The target is a Bacillus transcription factor of the ArsR/SmtB family, a group of metal-sensing DNA-binding proteins. The site lay on its beta strands and neighbouring loops, and the binder was a nanobody.

Target sequence: MQKTILEIEKISNVLKLLGDKTRLAMMRMIYEQEYCVCNFVDLFQMSQPSISQHLRKLKDAGLVKEERRGQWIYYFMNKESVYYHLVQDVISHVELPHDASTCEDDCCEYN

Starting nanobody: EVQLVESGGGLVQAGGSLRLSCVASGITDTSYMMAWYRQPPGNERDWVATIGITRIHYADSVKGRFTVSRDNAKNTLYLQMNSLEPEDTATYYCWDGGYTIWGQGTLVTVSS

Structure prediction before any mutation:
Amino acid sequence: MQKTILEIEKISNVLKLLGDKTRLAMMRMIYEQEYCVCNFVDLFQMSQPSISQHLRKLKDAGLVKEERRGQWIYYFMNKESVYYHLVQDVISHVELPHDASTCEDDCCEYN
Amino acid sequence: EVQLVESGGGLVQAGGSLRLSCVASGITDTSYMMAWYRQPPGNERDWVATIGITRIHYADSVKGRFTVSRDNAKNTLYLQMNSLEPEDTATYYCWDGGYTIWGQGTLVTVSS
Repeated sequence: MQKTILEIEKISNVLKLLGDKTRLAMMRMIYEQEYCVCNFVDLFQMSQPSISQHLRKLKDAGLVKEERRGQWIYYFMNKESVYYHLVQDVISHVELPHDASTCEDDCCEYN
Repeated sequence: EVQLVESGGGLVQAGGSLRLSCVASGITDTSYMMAWYRQPPGNERDWVATIGITRIHYADSVKGRFTVSRDNAKNTLYLQMNSLEPEDTATYYCWDGGYTIWGQGTLVTVSS
């Protein structure tokens, strides 16, 4: 894997973002597949505004992107991020949350 | 440099079928999410369908009539359009989520 050298301040900011338990779990899940806000609301048992705030912080840092599908927004990994491989290295130590496998319904699709 | 090239558009009568193709070139890593969008004349670009790793989603207006698929060996995304209606007239664009890029579009015209 090619190592990308980054400014210490910028790396520090990304690590601060990933230091939050919720955002770290979100990144681990998003690495595997795209998710919508309602998937995270159900999995984390948190309010939609709280989930949306976490996702906005990840998007503003360039770690995830979004796609609008009808009335719903799906979030996915930003593979163009200069932090992509740093994030991979960090989340490689994180177990996929057990509840991720129980989200069988696509609650944002036609529901 | 990643490029997307759509093809297969044309004139078709209502009730007919067309198959669109989108060939991706310059991929250095496999994209896990691609989509079709369309822009009707004089209107905004609308989402049509997305194919992800394990999920496929369709807009309500095309569900049951359109099928998206991909051939990873050919780096090609397909859109099979059946039971076409005049309202399906649009320029159809291929989109890649990994590189966030668009194709040039292929025009589909459905006559009544």

All structures and outcomes here were computed by a prediction model, and real binding may differ. Numbering runs sequentially along each chain, without an antibody scheme.

At the start, the binder's CDR1 met target Glu34, Phe76 and Lys79, its CDR2 met Gln33, Glu67 and Arg69, and its CDR3 reached Lys65, Glu67 and Phe76. Binder framework residues Tyr37 and Trp47 also took part. Each mutant was compared with the incumbent, the best design up to that point.

## Mutant 1

Swapping methionine 33 to phenylalanine, isoleucine 53 to threonine and glycine 98 to valine greatly reduced predicted binding. Binder Met33 had rested against target Glu34 and Phe76, and binder Ile53 against target Gln33. A rigid ring may fit poorly where flexible methionine lay, but the mutant could not be placed reliably and no swap was isolated.

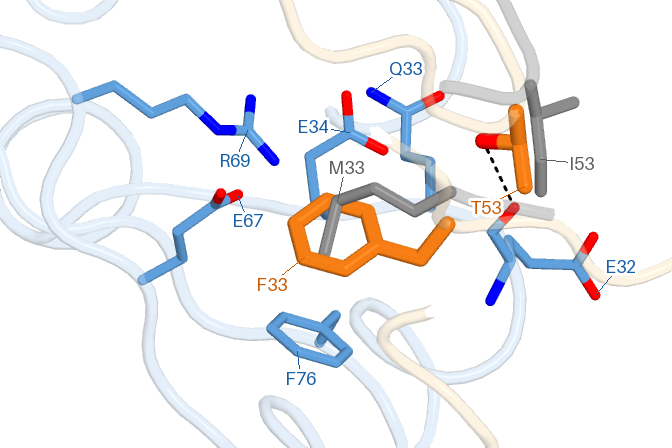
Methionine 33 to phenylalanine and isoleucine 53 to threonine near target Gln33, Glu34 and Phe76, with old side chains gray, new ones orange and the target blue. Only one of the repeated predictions is pictured each time, with dashes for its possible hydrogen bonds; the discussion ignores those that don't recur across predictions.

## Mutant 2

With tyrosine 32 to tryptophan and glycine 52 to glutamate, computed binding fell sharply and the pose became uncertain. Binder Tyr32 had lain against target Phe76 and Lys79 and hydrogen-bonded to the Met77 backbone. Tryptophan lacks its hydroxyl, while the new glutamate may have been repelled by target Glu34.

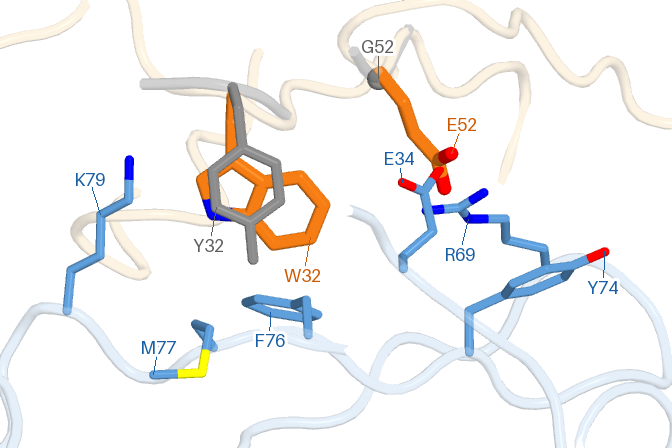
Tyrosine 32 to tryptophan and glycine 52 to glutamate, overlaid on the incumbent's pose near target Glu34, Phe76 and Lys79.

## Mutant 3

Alanine 59 to phenylalanine and glycine 97 to leucine weakened the modelled interaction. Binder Ala59 had no consistent contact, and binder Gly97 only grazed target Lys65 and Phe76. Leucine may have crowded that spot, though no dependable pose emerged to show it.

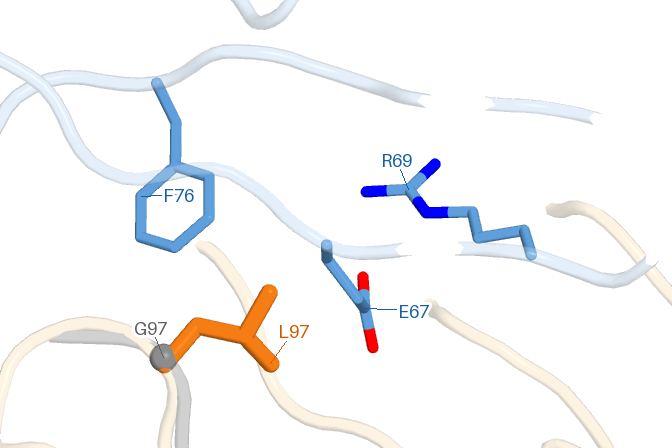
Glycine 97 to leucine near target Glu67, Arg69 and Phe76.

## Mutant 4

Glycine 98 to serine with tyrosine 99 to isoleucine was predicted to be very harmful. Both original residues had merely brushed target Lys65 and Glu80. Such faint contacts did not explain why the binder lost its well-defined pose.

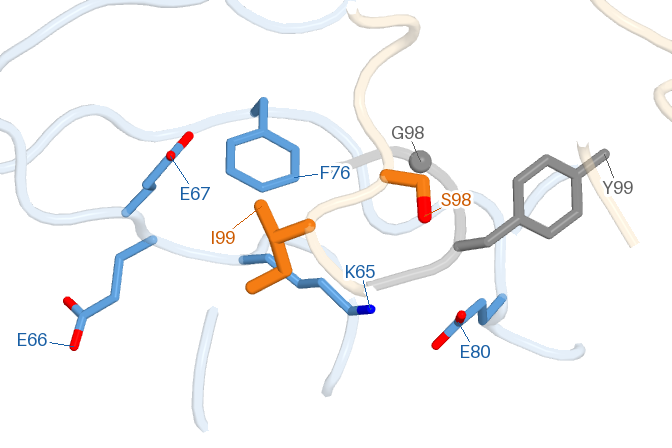
Glycine 98 to serine and tyrosine 99 to isoleucine near target Lys65 and Glu80.

## Mutant 5

Threonine 54 to serine and tyrosine 99 to isoleucine improved predicted binding, and both entered the incumbent. Binder Ser54 retained the hydrogen bond to target Gln33, for which a hydroxyl apparently sufficed. Binder Ile99 stayed marginal, while binder Thr100 gained packing against target Lys65. Since Ile99 was tolerated here, suspicion for mutant 4 shifted to serine 98 or the combination.

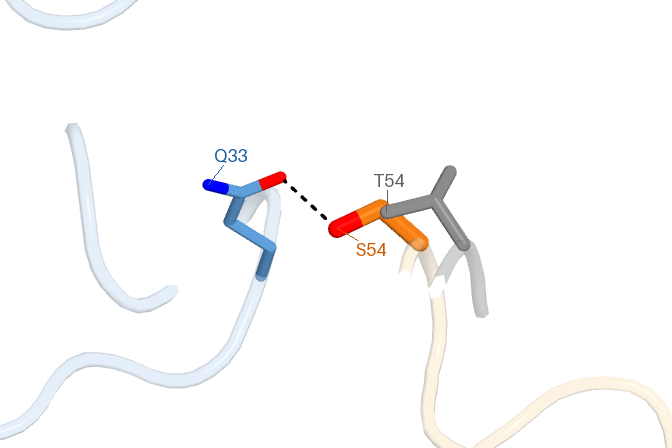
Threonine 54 to serine beside target Gln33.

## Mutant 6

Glycine 52 to alanine, arginine 55 to tyrosine and glycine 98 to aspartate made the modelled interaction much weaker. All three positions had made only glancing contacts, and the new pose was unreliable. Losing binder Arg55's positive charge near target Glu34 and Asp105 could have mattered, as could crowding at binder position 52.

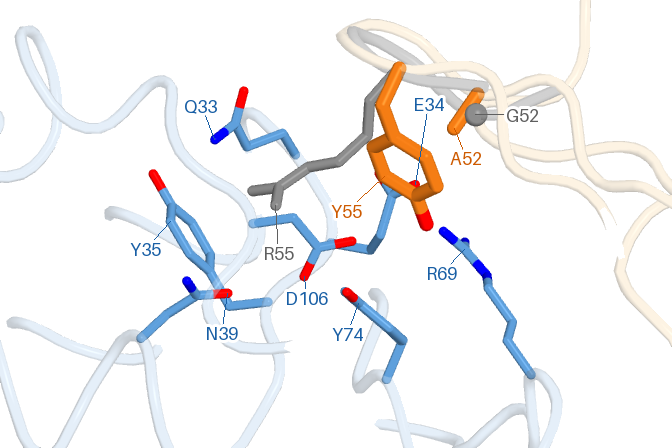
Arginine 55 to tyrosine and glycine 52 to alanine, overlaid on the incumbent's pose near target Gln33, Glu34 and Tyr35.

## Mutant 7

Glycine 98 to aspartate with threonine 100 to serine raised computed binding, and both swaps were kept. Binder Asp98 formed a salt bridge with target Lys79, and the backbones of binder Gly97 and Asp98 hydrogen-bonded to target Lys65. Binder Ser100 preserved the bonds to target Lys65 and Glu80, although binder Tyr32 lost its hold on target Met77 and Lys79. An acid plausibly suited this lysine-rich patch, so aspartate alone was unlikely to explain mutant 6.

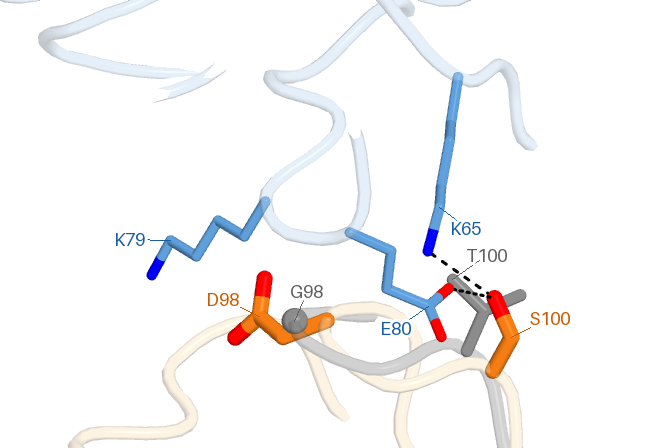
Threonine 100 to serine and glycine 98 to aspartate near target Lys65, Lys79 and Glu80.

## Mutant 8

After threonine 50 to glycine, serine 54 to threonine and serine 100 to leucine, predicted binding dropped steeply. No trustworthy pose remained. Two swaps removed hydroxyls that had probably anchored the binder: Thr50 had bonded to target Glu67, and Ser100 to target Lys65 and Glu80.

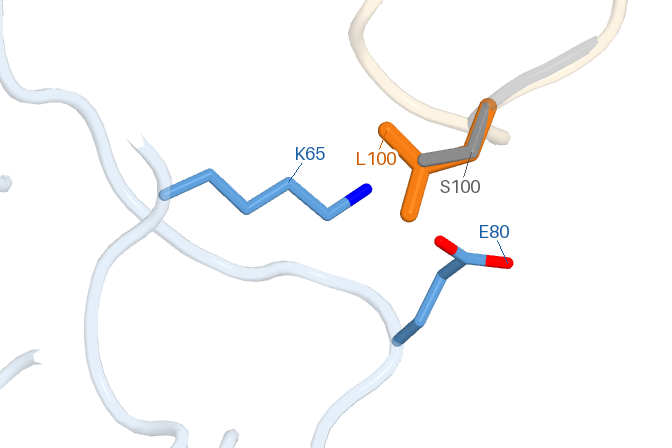
Serine 100 to leucine, overlaid on the incumbent's pose near target Lys65 and Glu80.

## Mutant 9

Isoleucine 53 to proline and glycine 97 to tryptophan were together predicted to do major harm, leaving the placement unresolved. Binder Gly97's backbone had bonded to target Lys65, an approach that a large ring might block. Proline could also have distorted CDR2 where it met target Gln33.

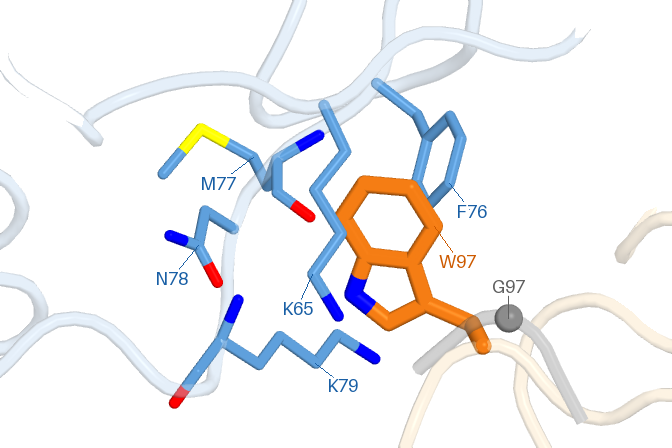
Glycine 97 to tryptophan, overlaid on the incumbent's pose near target Lys65, Phe76 and Lys79.

## Mutant 10

Methionine 33 to glutamate and arginine 55 to tyrosine sent computed binding far down, with no convincing pose. Binder Met33 had touched target Glu34, and binder Arg55 had formed a salt bridge with target Asp105. Adding an acid and removing a base probably suited this acidic region poorly.

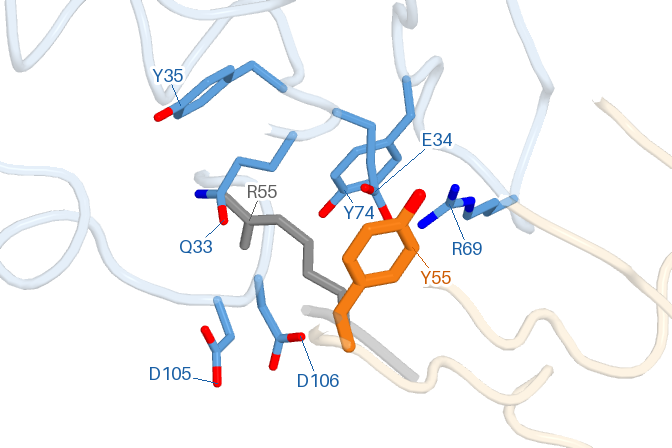
Arginine 55 to tyrosine, overlaid on the incumbent's pose near target Glu34, Asp105 and Asp106.

## Mutant 11

Alanine 35 to proline plus glycine 97 to methionine left predicted binding greatly reduced and the pose in doubt. Binder Ala35 had scarcely reached target Glu67, but proline can disrupt a strand. Methionine may have obstructed the binder's backbone bond to target Lys65.

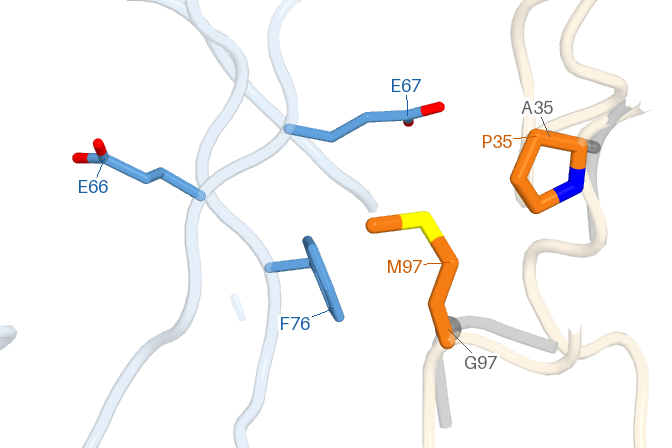
Glycine 97 to methionine and alanine 35 to proline near target Glu67 and Phe76.

## Mutant 12

Tyrosine 32 to glutamate and isoleucine 53 to threonine strengthened the modelled interaction and were carried forward. Binder Tyr32 had by now become peripheral, whereas glutamate made a salt bridge with target Lys79, again matching an acid to that lysine. Binder Thr53 touched target Gln33 more lightly than isoleucine had, and binder Tyr37 gained packing on target Glu67. The pair shared the credit.

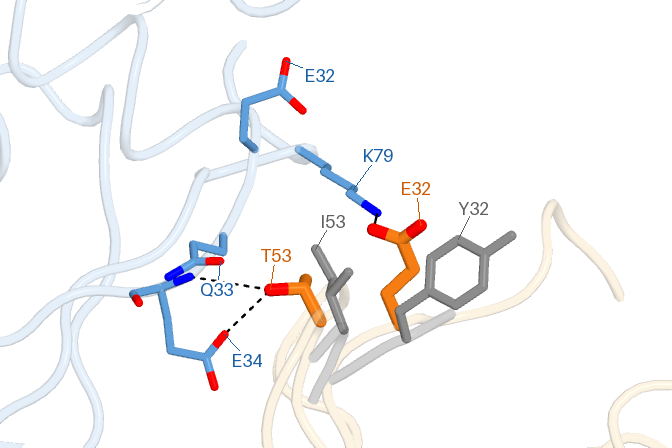
Isoleucine 53 to threonine and tyrosine 32 to glutamate near target Gln33, Glu34 and Lys79.

## Mutant 13

Threonine 30 to serine, methionine 33 to histidine and arginine 55 to glycine were predicted to be helpful, and all joined the incumbent. Binder His33 still lay against target Phe76 and added a hydrogen bond to target Glu34, as a polar ring can. Binder Gly55 gave up arginine's bonds to the target backbone, but binder Ser54 switched from target Gln33 to Glu34, perhaps because the loop was freer. Binder position 30 stayed out of steady contact.

Arginine was therefore dispensable here, which suggested that tyrosine itself or its companion swaps, more than lost charge, had hurt mutants 6 and 10.

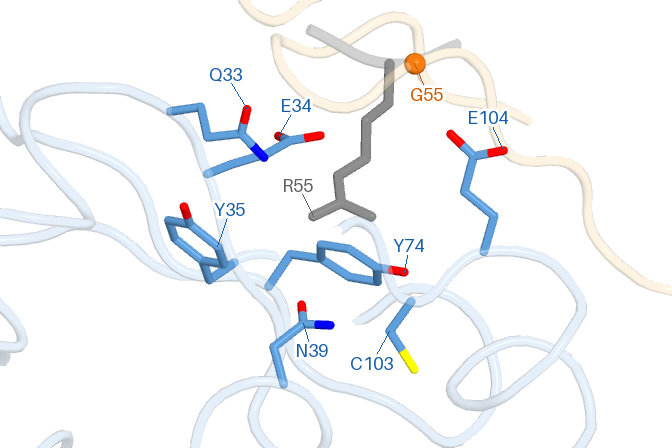
Arginine 55 to glycine near target Gln33, Glu34 and Cys103.

## Mutant 14

Histidine 33 to phenylalanine, threonine 50 to glutamine and histidine 57 to methionine lowered computed binding drastically. The original residues had hydrogen-bonded to target Glu34, Glu67 and Arg69, respectively. Phenylalanine and methionine are poor substitutes for such bonding, and glutamine may have been too long, but no reliable pose was available to check.

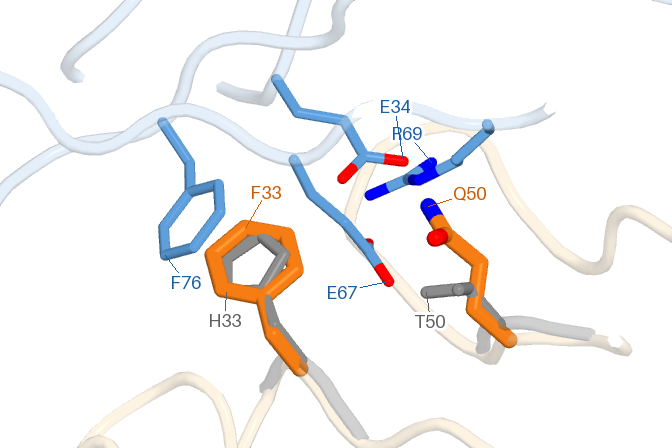
Histidine 33 to phenylalanine and threonine 50 to glutamine, overlaid on the incumbent's pose near target Glu34, Glu67 and Phe76.

## Mutant 15

With glycine 52 to isoleucine and serine 54 to asparagine, the modelled interaction became far weaker. Binder Ile52 packed against target Glu34, but binder positions 33 and 54 both lost their hydrogen bonds to it, and His33 turned to target Glu67. New contacts elsewhere apparently could not repay trading polar partners of Glu34 for a nonpolar one.

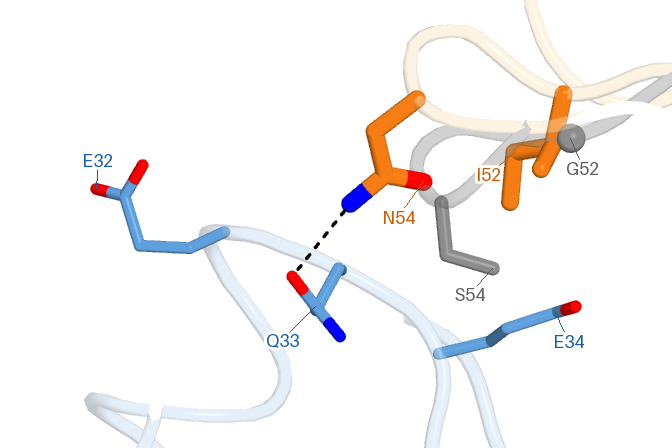
Serine 54 to asparagine and glycine 52 to isoleucine near target Gln33 and Glu34, with the old binder laid onto the new pose.

## Mutant 16

Histidine 33 to phenylalanine with glycine 97 to alanine was predicted to be severely harmful, and the binder's position became uncertain. Phenylalanine could not replace histidine's bond to target Glu34, and even a methyl group may have disturbed the binder backbone beside target Lys65.

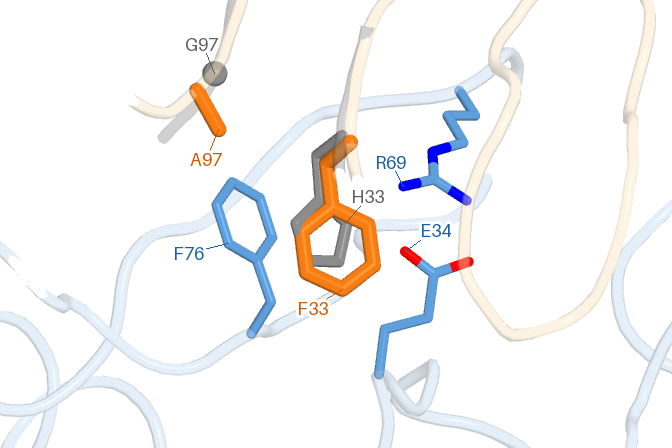
Histidine 33 to phenylalanine and glycine 97 to alanine, overlaid on the incumbent's pose near target Glu34 and Phe76.

## Mutant 17

Threonine 50 to aspartate and histidine 57 to tyrosine cut predicted binding heavily, without a credible pose. Aspartate probably put like charges together where binder Thr50 had bonded to target Glu67. Tyrosine may have been too large for binder His57's place against target Arg69 and Tyr74.

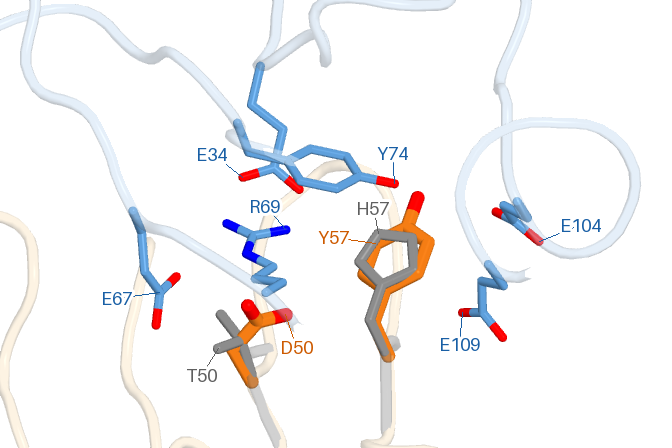
Histidine 57 to tyrosine and threonine 50 to aspartate, overlaid on the incumbent's pose near target Glu67, Arg69 and Tyr74.

## What the target wants

The best design was mutant 13, which included the swaps of mutants 5, 7 and 12. Its predicted binding was far better than the starting nanobody's, and its interface was confidently modelled.

Final nanobody: EVQLVESGGGLVQAGGSLRLSCVASGITDSSEHMAWYRQPPGNERDWVATIGTSGIHYADSVKGRFTVSRDNAKNTLYLQMNSLEPEDTATYYCWDGDISIWGQGTLVTVSS

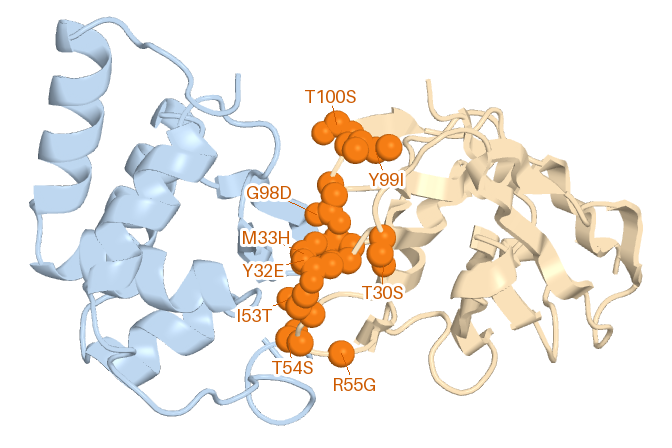
The final complex, with the target pale blue, the binder pale orange and side chains that differ from the start as orange spheres.

The predictions favored a polar interface. At its centre, binder Tyr37 and Thr50 offered hydroxyls to target Glu67, binder Trp95 and Trp47 packed on target Glu67 and Arg69, and binder His57 bonded to Arg69. Target Glu34 was best served by hydrogen-bonding partners, namely binder His33, Thr53 and Ser54. Acids suited binder positions 32 and 98 near target Lys79, though only Glu32 kept its salt bridge in the final model. Target Lys65 took backbone bonds from binder Gly97 and Asp98, and a small hydroxyl at binder position 100 served both Lys65 and Glu80.

Because swaps always came in groups, the warnings are inferences. The predictions favored keeping binder Gly52 and Gly97, Thr50 and His57, and avoiding phenylalanine at 33, tyrosine at 55, and acids facing target Glu34 or Glu67.